Interviewer: The starting design is a 73-residue minibinder against a siderophore biosynthesis protein from Bdellovibrio bacteriovorus.

Target: MLGPEFEVYNHRNNSYYAFRPLSFDKDIDLYCKWMQQPYVAQWWGRGQTREDLTRKLITELEDSHQHLYIGLIDGVPASYWERYWISEDVLGNHIQHETFDQGLHFLIGEPEFLGRSHTSSATAAFMKLIFSDSRTQNIIGEPDIRNKAVLTYAEATCFVQRETIQLPERTSAIMVCERERFFSKYSRDPRQLYRASSVTQESVLQASL

Starting binder: MITRREVIDAAIDRVRAEGDFDDDDIADLLDFIQYINYILGAPDDDPDAEFARRFDPDDPDEVIDAFRRRRAA

Predicted complex (target, then binder):
């Protein structure tokens, strides 16, 4: 009974992006597989054993300020996603934020989906899930300012740098995606990623023939 | 010697200068680089490992070409 909580269609690449709550019993094997892959582990933690990851996941599932999801591409479990309340996170102590602002983290666990136009679509689809809570006006990220790749990715998904903050161990760029900026690029229709393009009558008639 | 970060930065700069990649394409290029890290660590008999041996992962132009070909497939 753990069907998708949210599903979005991208007509530009003809793929569906869906998300369902992570279930420990169903997903622990997949979570460990993904977290132990070197291209994931370099960002999420190297050398984590199944025992380490089990304890981590149990702790994160008990933490009420965050919500964990499995992301599916065309029905295939492919990715792991977190959304969390900024006001209940340590980040909220360092920045101005609104009550229902949310943050996110993610990874693509199945390498066959990397570099094939899925990651940006899935990210925008998950951001639609976050914005499905009408109280949420902003999604906030805090990448290290030295990480040009992450900053570039954030800009590509409608984030704008608002400020820089000094933390004891790093300097973070505060990247903000405002609700109205997001929906200037993406559809407000909860089932569609992009608004329908204008389709010429000639193109439609040719497809019918 | 060029670092992995310098390869990423150079690849981004080159595709932005060419102007045929939108922001979504640039985001996909960045996660393609994660795919490269995966295949560089994969066993030699993995079909993906053979793909990675067909280009120089330290040459930004070859990385971009490999990305374009992977997207086309």
């Amino acid at each position: 009974m753990l069907g998708p909580e949210f599903e979005v269609y991208n007509h530009r690449n003809n793929s569906y992006y869906a998300f369902r709550p992570l279930s420990f019993d169903k997903d622990i094997d997949l979570y460990c597989k993904w977290m132990q892959q070197p291209y994931v582990a370099q960002w999420w933690g190297r050398g984590q054993t199944r025992e380490d990851l089990t304890r981590k996941l149990i702790t994160e599932l008990e933490d009420s300020h965050q919500h964990l999801y499995i992301g599916l591409i065309d029905g295939v479990p492919a990715s792991y996603w977190e959304r969390y309340w900024i006001s209940e996170d340590v980040l909220g102590n360092h920045i101005q934020h609104e009550t229902f602002d949310q943050g996110l983290h993610f990874l693509i666990g199945e390498p066959e989906f990397l570099g094939r136009s899925h990651t940006s679509s899935a990210t925008a689809a998950f951001m639609k899930l976050i914005f499905s809570d009408s109280r949420t006006q902003n999604i906030i990220g805090e990448p290290d300012i030295r990480n040009k790749a992450v900053l570039t990715y954030a800009e590509a998904t409608c984030f704008v740098q608002r400020e820089t903050i000094q933390l004891p161990e790093r300097t973070s760029a505060i990247m903000v995606c405002e609700r109205e900026r997001f929906f200037s690029k993406y559809s407000r229709d909860p089932r569609q990623l992009y608004r329908a393009s204008s389709v010429t009558q000639e193109s439609v008639l040719q497809a019918s023939l | 010697m060029i670092t992995r970060r310098e390869v990423i930065d150079a690849a981004i700069d080159r595709v932005r200068a060419e102007g045929d990649f939108d922001d979504d394409d640039i985001a996909d290029l960045l996660d393609f680089i994660q795919y490269i890290n995966y295949i560089l660590g994969a066993p030699d008999d993995d079909p993906d490992a053979e793909f990675a041996r067909r280009f120089d992962p330290d040459d930004p132009d070859e990385v971009i070409d490999a990305f374009r070909r992977r997207r086309a497939a």

How does it sit?

Designer: Its second helix lies across the target's L114–S117 loop and the helix bearing A149, T152, Y153 and A156. Every structure and binding outcome here comes from prediction, not measurement. Each candidate is compared with its parent, the best design so far.

Interviewer: Binder F21 has no lasting target contact, while L30 rests on target A149 and T152. Do F21L and L30I push affinity up or down?

Designer: Up, in the prediction, so this becomes the parent. I30 adds target Y153, and L21 stays off the interface. Isoleucine may fit this surface better, though neither mutation can claim the gain alone.

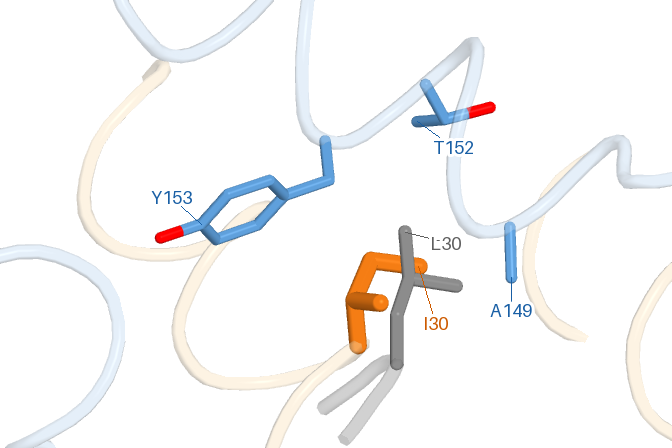
L30I beside target A149, T152 and Y153, with the old side chain gray, the new one orange and target residues blue. Throughout, dashed lines are the polar contacts of just the one model drawn; only those that persist from model to model count as bonds in the text.

Interviewer: Binder I12 sits against target K148, A149 and T152, and binder Y38 against target Y39 and P111. Does pairing I12Y with Y38L do anything to binding?

Designer: Yes, it greatly weakens predicted binding. L38 keeps both partners, but Y12 only grazes target E155. Tyrosine may be too bulky there, although Y38L could contribute.

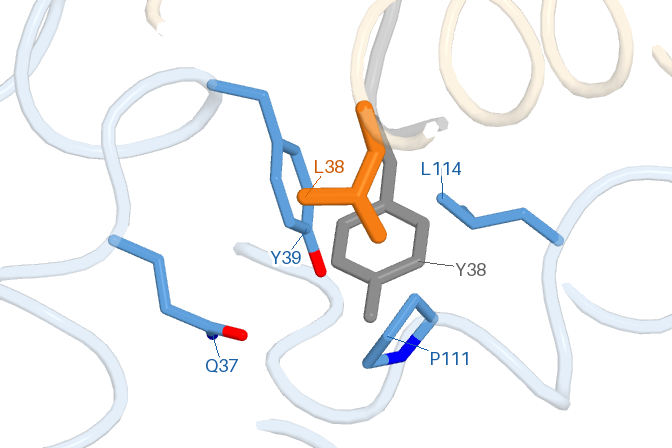
Y38L with target Q37, Y39, P111 and L114.

Interviewer: In helix 2, D28 hydrogen-bonds to target S117, and D31 to target T119 and the G115–S117 backbone. What do you expect from D28A with D31R?

Designer: Binding is likely far poorer, and the binder gets no reliable placement. Aspartate can accept hydrogen bonds from backbone amides where arginine's side chain cannot, a plausible cause that the paired change leaves unproven.

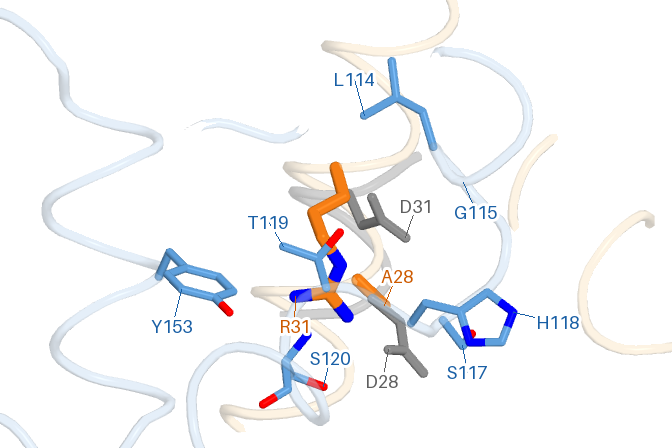
D28A and D31R laid onto the parent's pose, with target G115, S117 and T119.

Interviewer: Could D28T alone, changing that partner of target S117, cost some grip?

Designer: No, the modelled grip stays about the same, and the parent is kept. T28 loses the hydrogen bond but nestles against target G115, R116 and S117, which may compensate.

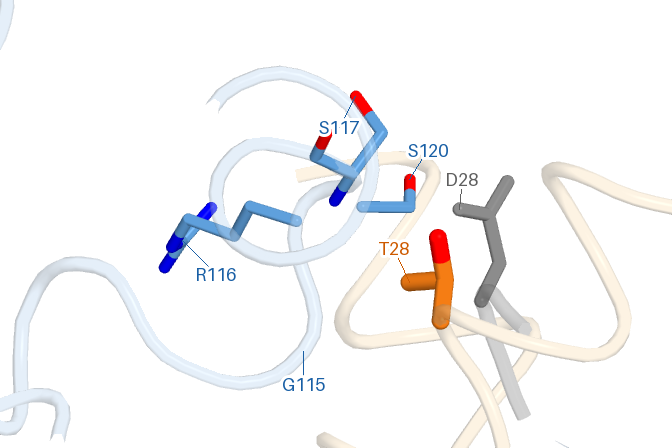
D28T with target G115, R116, S117 and S120.

Interviewer: And does D28R, at the same spot by target S117, move affinity up or down?

Designer: Far down, by prediction, with no dependable pose. A long, positive side chain may be unwelcome near target R116.

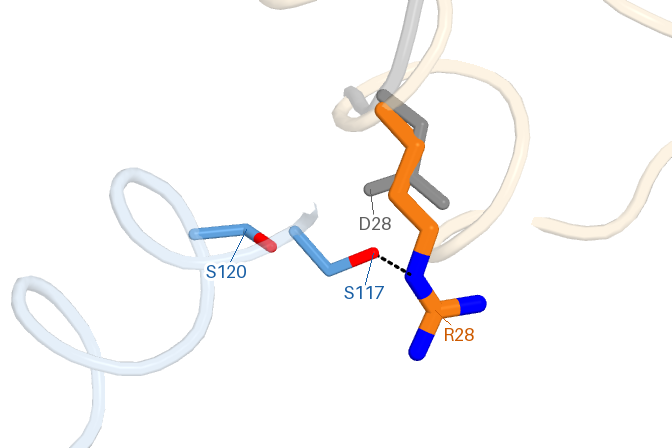
D28R with target S117 and S120.

Interviewer: Does D28Y, swapping that hydrogen-bonding aspartate for a ring, affect binding at all?

Designer: Yes, it weakens computed binding. Y28 lies against target R116 and S117, while binder D31 stops packing against target T119. Since threonine is tolerated and tyrosine and arginine are not, size seems to matter more than keeping the negative charge.

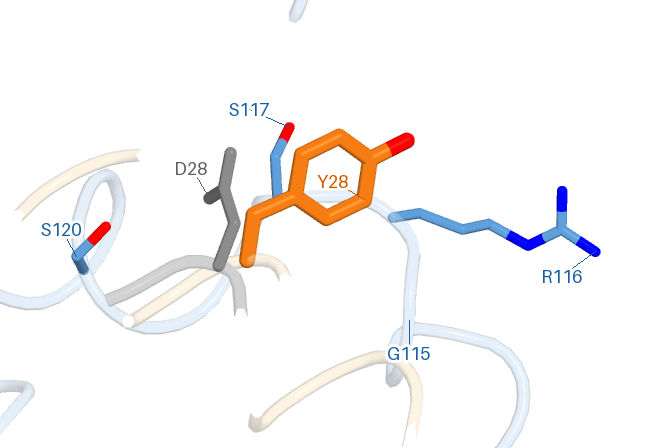
D28Y with target G115, R116, S117 and S120.

Interviewer: Binder A27 touches target Y153. Give me the expected outcome of A27M.

Designer: Likely impaired relative to the parent. Methionine keeps Y153 and reaches target S120, T123, A156 and T157, yet binder I12 loses target K148 and binder R70 its bond to target G115. The extra bulk may nudge the binder out of its seat.

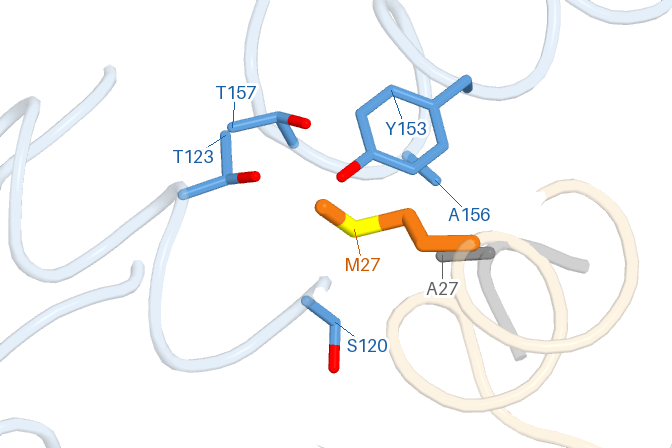
A27M with target S120, T123, Y153, A156 and T157.

Interviewer: In helix 1, I12 covers target K148, A149 and T152, and R16 touches target T152 and forms a salt bridge with target E155. Could I12N with R16E cost grip?

Designer: Yes, the predicted grip loosens sharply. Neither new residue holds a contact, and the binder shifts. Losing a hydrophobic side chain and putting an acid near E155 could both hurt.

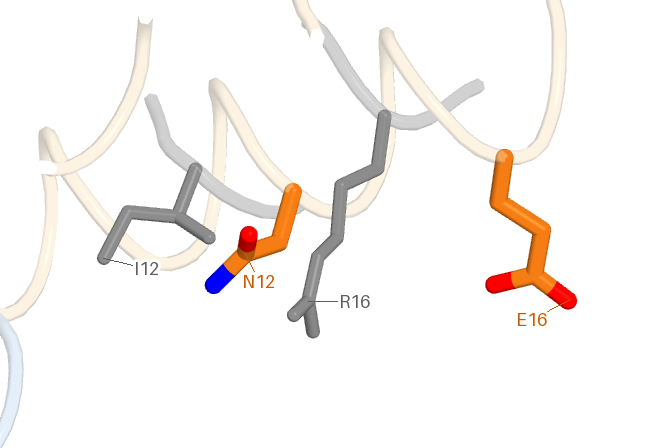
I12N and R16E, with the parent overlaid on the candidate's pose.

Interviewer: Binder D9 leans on target K148, and binder F32 just brushes target G115. Up or down for D9Q with F32N?

Designer: Predicted affinity falls steeply, and no trustworthy pose emerges. Removing an acid near K148 may matter, or F32 may support the fold. The two effects can't be separated.

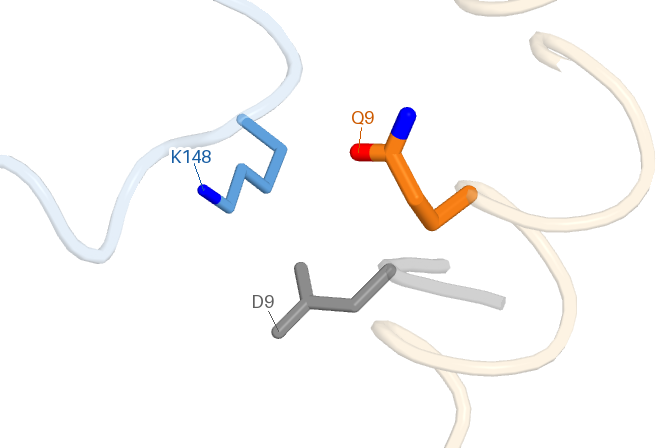
D9Q with target K148.

Interviewer: Binder D24 forms a salt bridge with target K185. Does D24E, together with D9R by target K148, change binding?

Designer: Yes, modelled binding is much weaker. E24 keeps the bridge and adds target A156 and Y194, but R9 finds no steady partner, and helix 1 loses its bridges from D13 to target K148 and R16 to target E155. I suspect repulsion between R9 and K148, without excluding D24E.

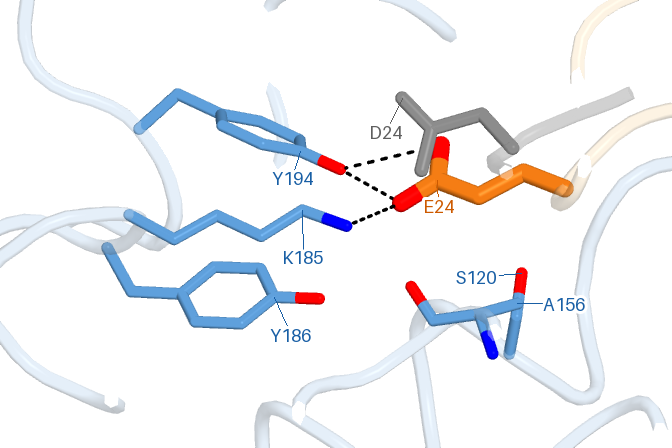
D24E with target A156, K185 and Y194.

Interviewer: What is expected of R16N alone, replacing the arginine that meets target T152 and E155?

Designer: Likely weaker binding than the parent's. N16 holds neither contact, suggesting that arginine's reach and positive charge are useful here.

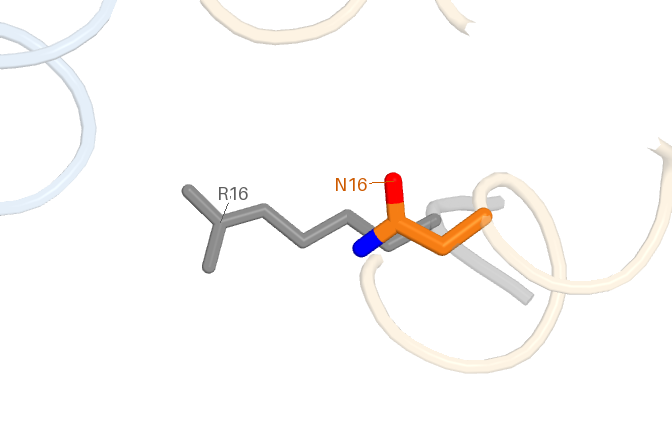
R16N, with the parent overlaid on the candidate's pose.

Interviewer: Binder R5, in helix 1, only skims target W43 and R146. Could R5N cost any grip?

Designer: Yes, the computed grip loosens. N5 has no stable contact, and although binder D44 and P47 gain some, binder I12 and D13 lose target K148. The effect may be indirect, through how helix 1 sits.

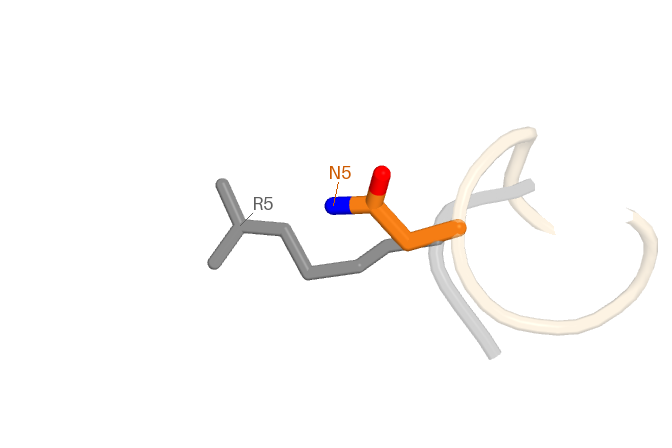
R5N, with the parent overlaid on the candidate's pose.

Interviewer: Binder D23, in helix 2, rests on target A156. Which way does D23Y push affinity?

Designer: Well down, as predicted. Y23 still touches A156, and contacts elsewhere are both gained and lost. They don't explain so large a drop.

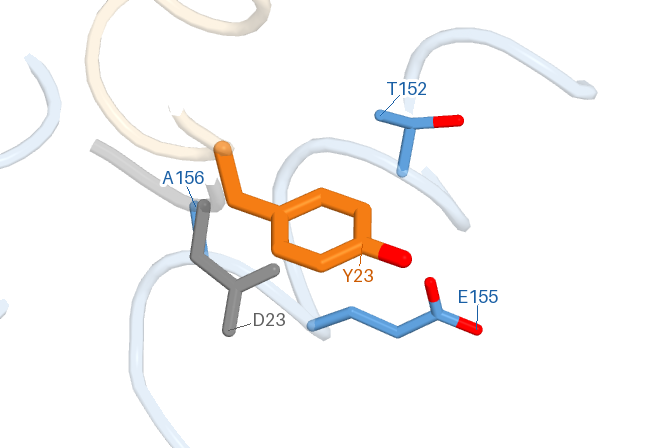
D23Y with target T152, E155 and A156.

Interviewer: Binder F51, in helix 3, makes no sustained target contact. Does F51Y do anything?

Designer: Yes, it strengthens predicted binding and is carried forward. Y51 also stays off the target, but binder D24 gains a salt bridge to target R12, and binder Y35 meets target G115. The added hydroxyl might adjust how the helices sit, though that is conjecture.

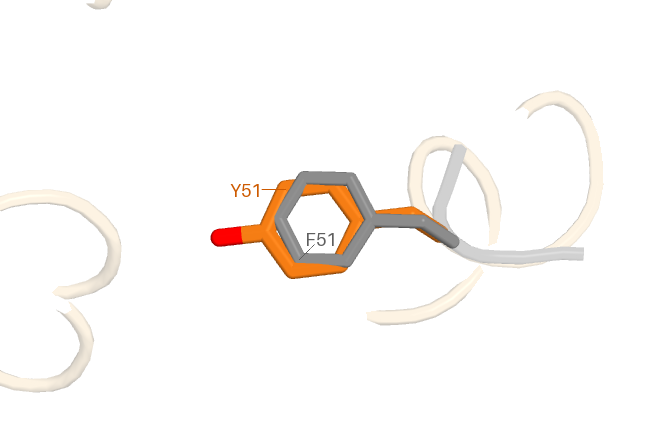
F51Y on the binder.

Interviewer: Binder D24 now pairs with target R12 and K185, and binder I26 touches target A156. What do you expect from D24E with I26K?

Designer: Likely much poorer binding. E24 keeps both bridges and bonds to target Y194, but K26 merely grazes target T152, and binder I12 loses target A149 and T152. Trading hydrophobic packing for a charge may be costly, though D24E is again not isolated.

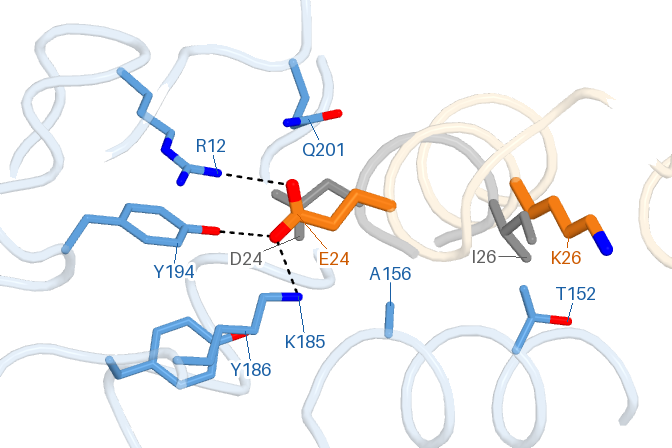
D24E and I26K with target R12, T152, A156, K185 and Y194.

Interviewer: Which design comes out best overall?

Designer: The one carrying F21L, L30I and F51Y. It is predicted to bind far better than the start, with a confidently modelled interface.

Final binder: MITRREVIDAAIDRVRAEGDLDDDDIADLIDFIQYINYILGAPDDDPDAEYARRFDPDDPDEVIDAFRRRRAA

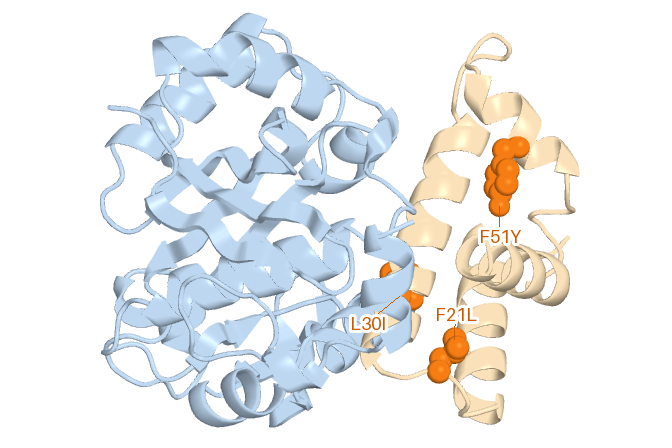
The final complex, with the target pale blue, the binder pale orange, and F21L, L30I and F51Y as orange spheres.

Interviewer: So what does this target want from a binder?

Designer: The predictions favor hydrophobic packing from binder I12, I26 and I30, with a small A27, along the target helix from K148 to A156. Complementary charges surround it: binder D9 and D13 by target K148, binder R16 by target E155, and binder D24 by target R12 and K185. At the target's L114–S117 loop, they favor binder D31 for backbone hydrogen bonds and a compact aspartate or threonine at 28, with binder Y35 and Y38 packed alongside.

They also favor keeping binder R5, D23 and Y51, for less clear reasons. They disfavor bulk at 27 and 28 and, on the evidence of paired mutations only, replacing I12 or putting positive charge at 9, 26 or 31.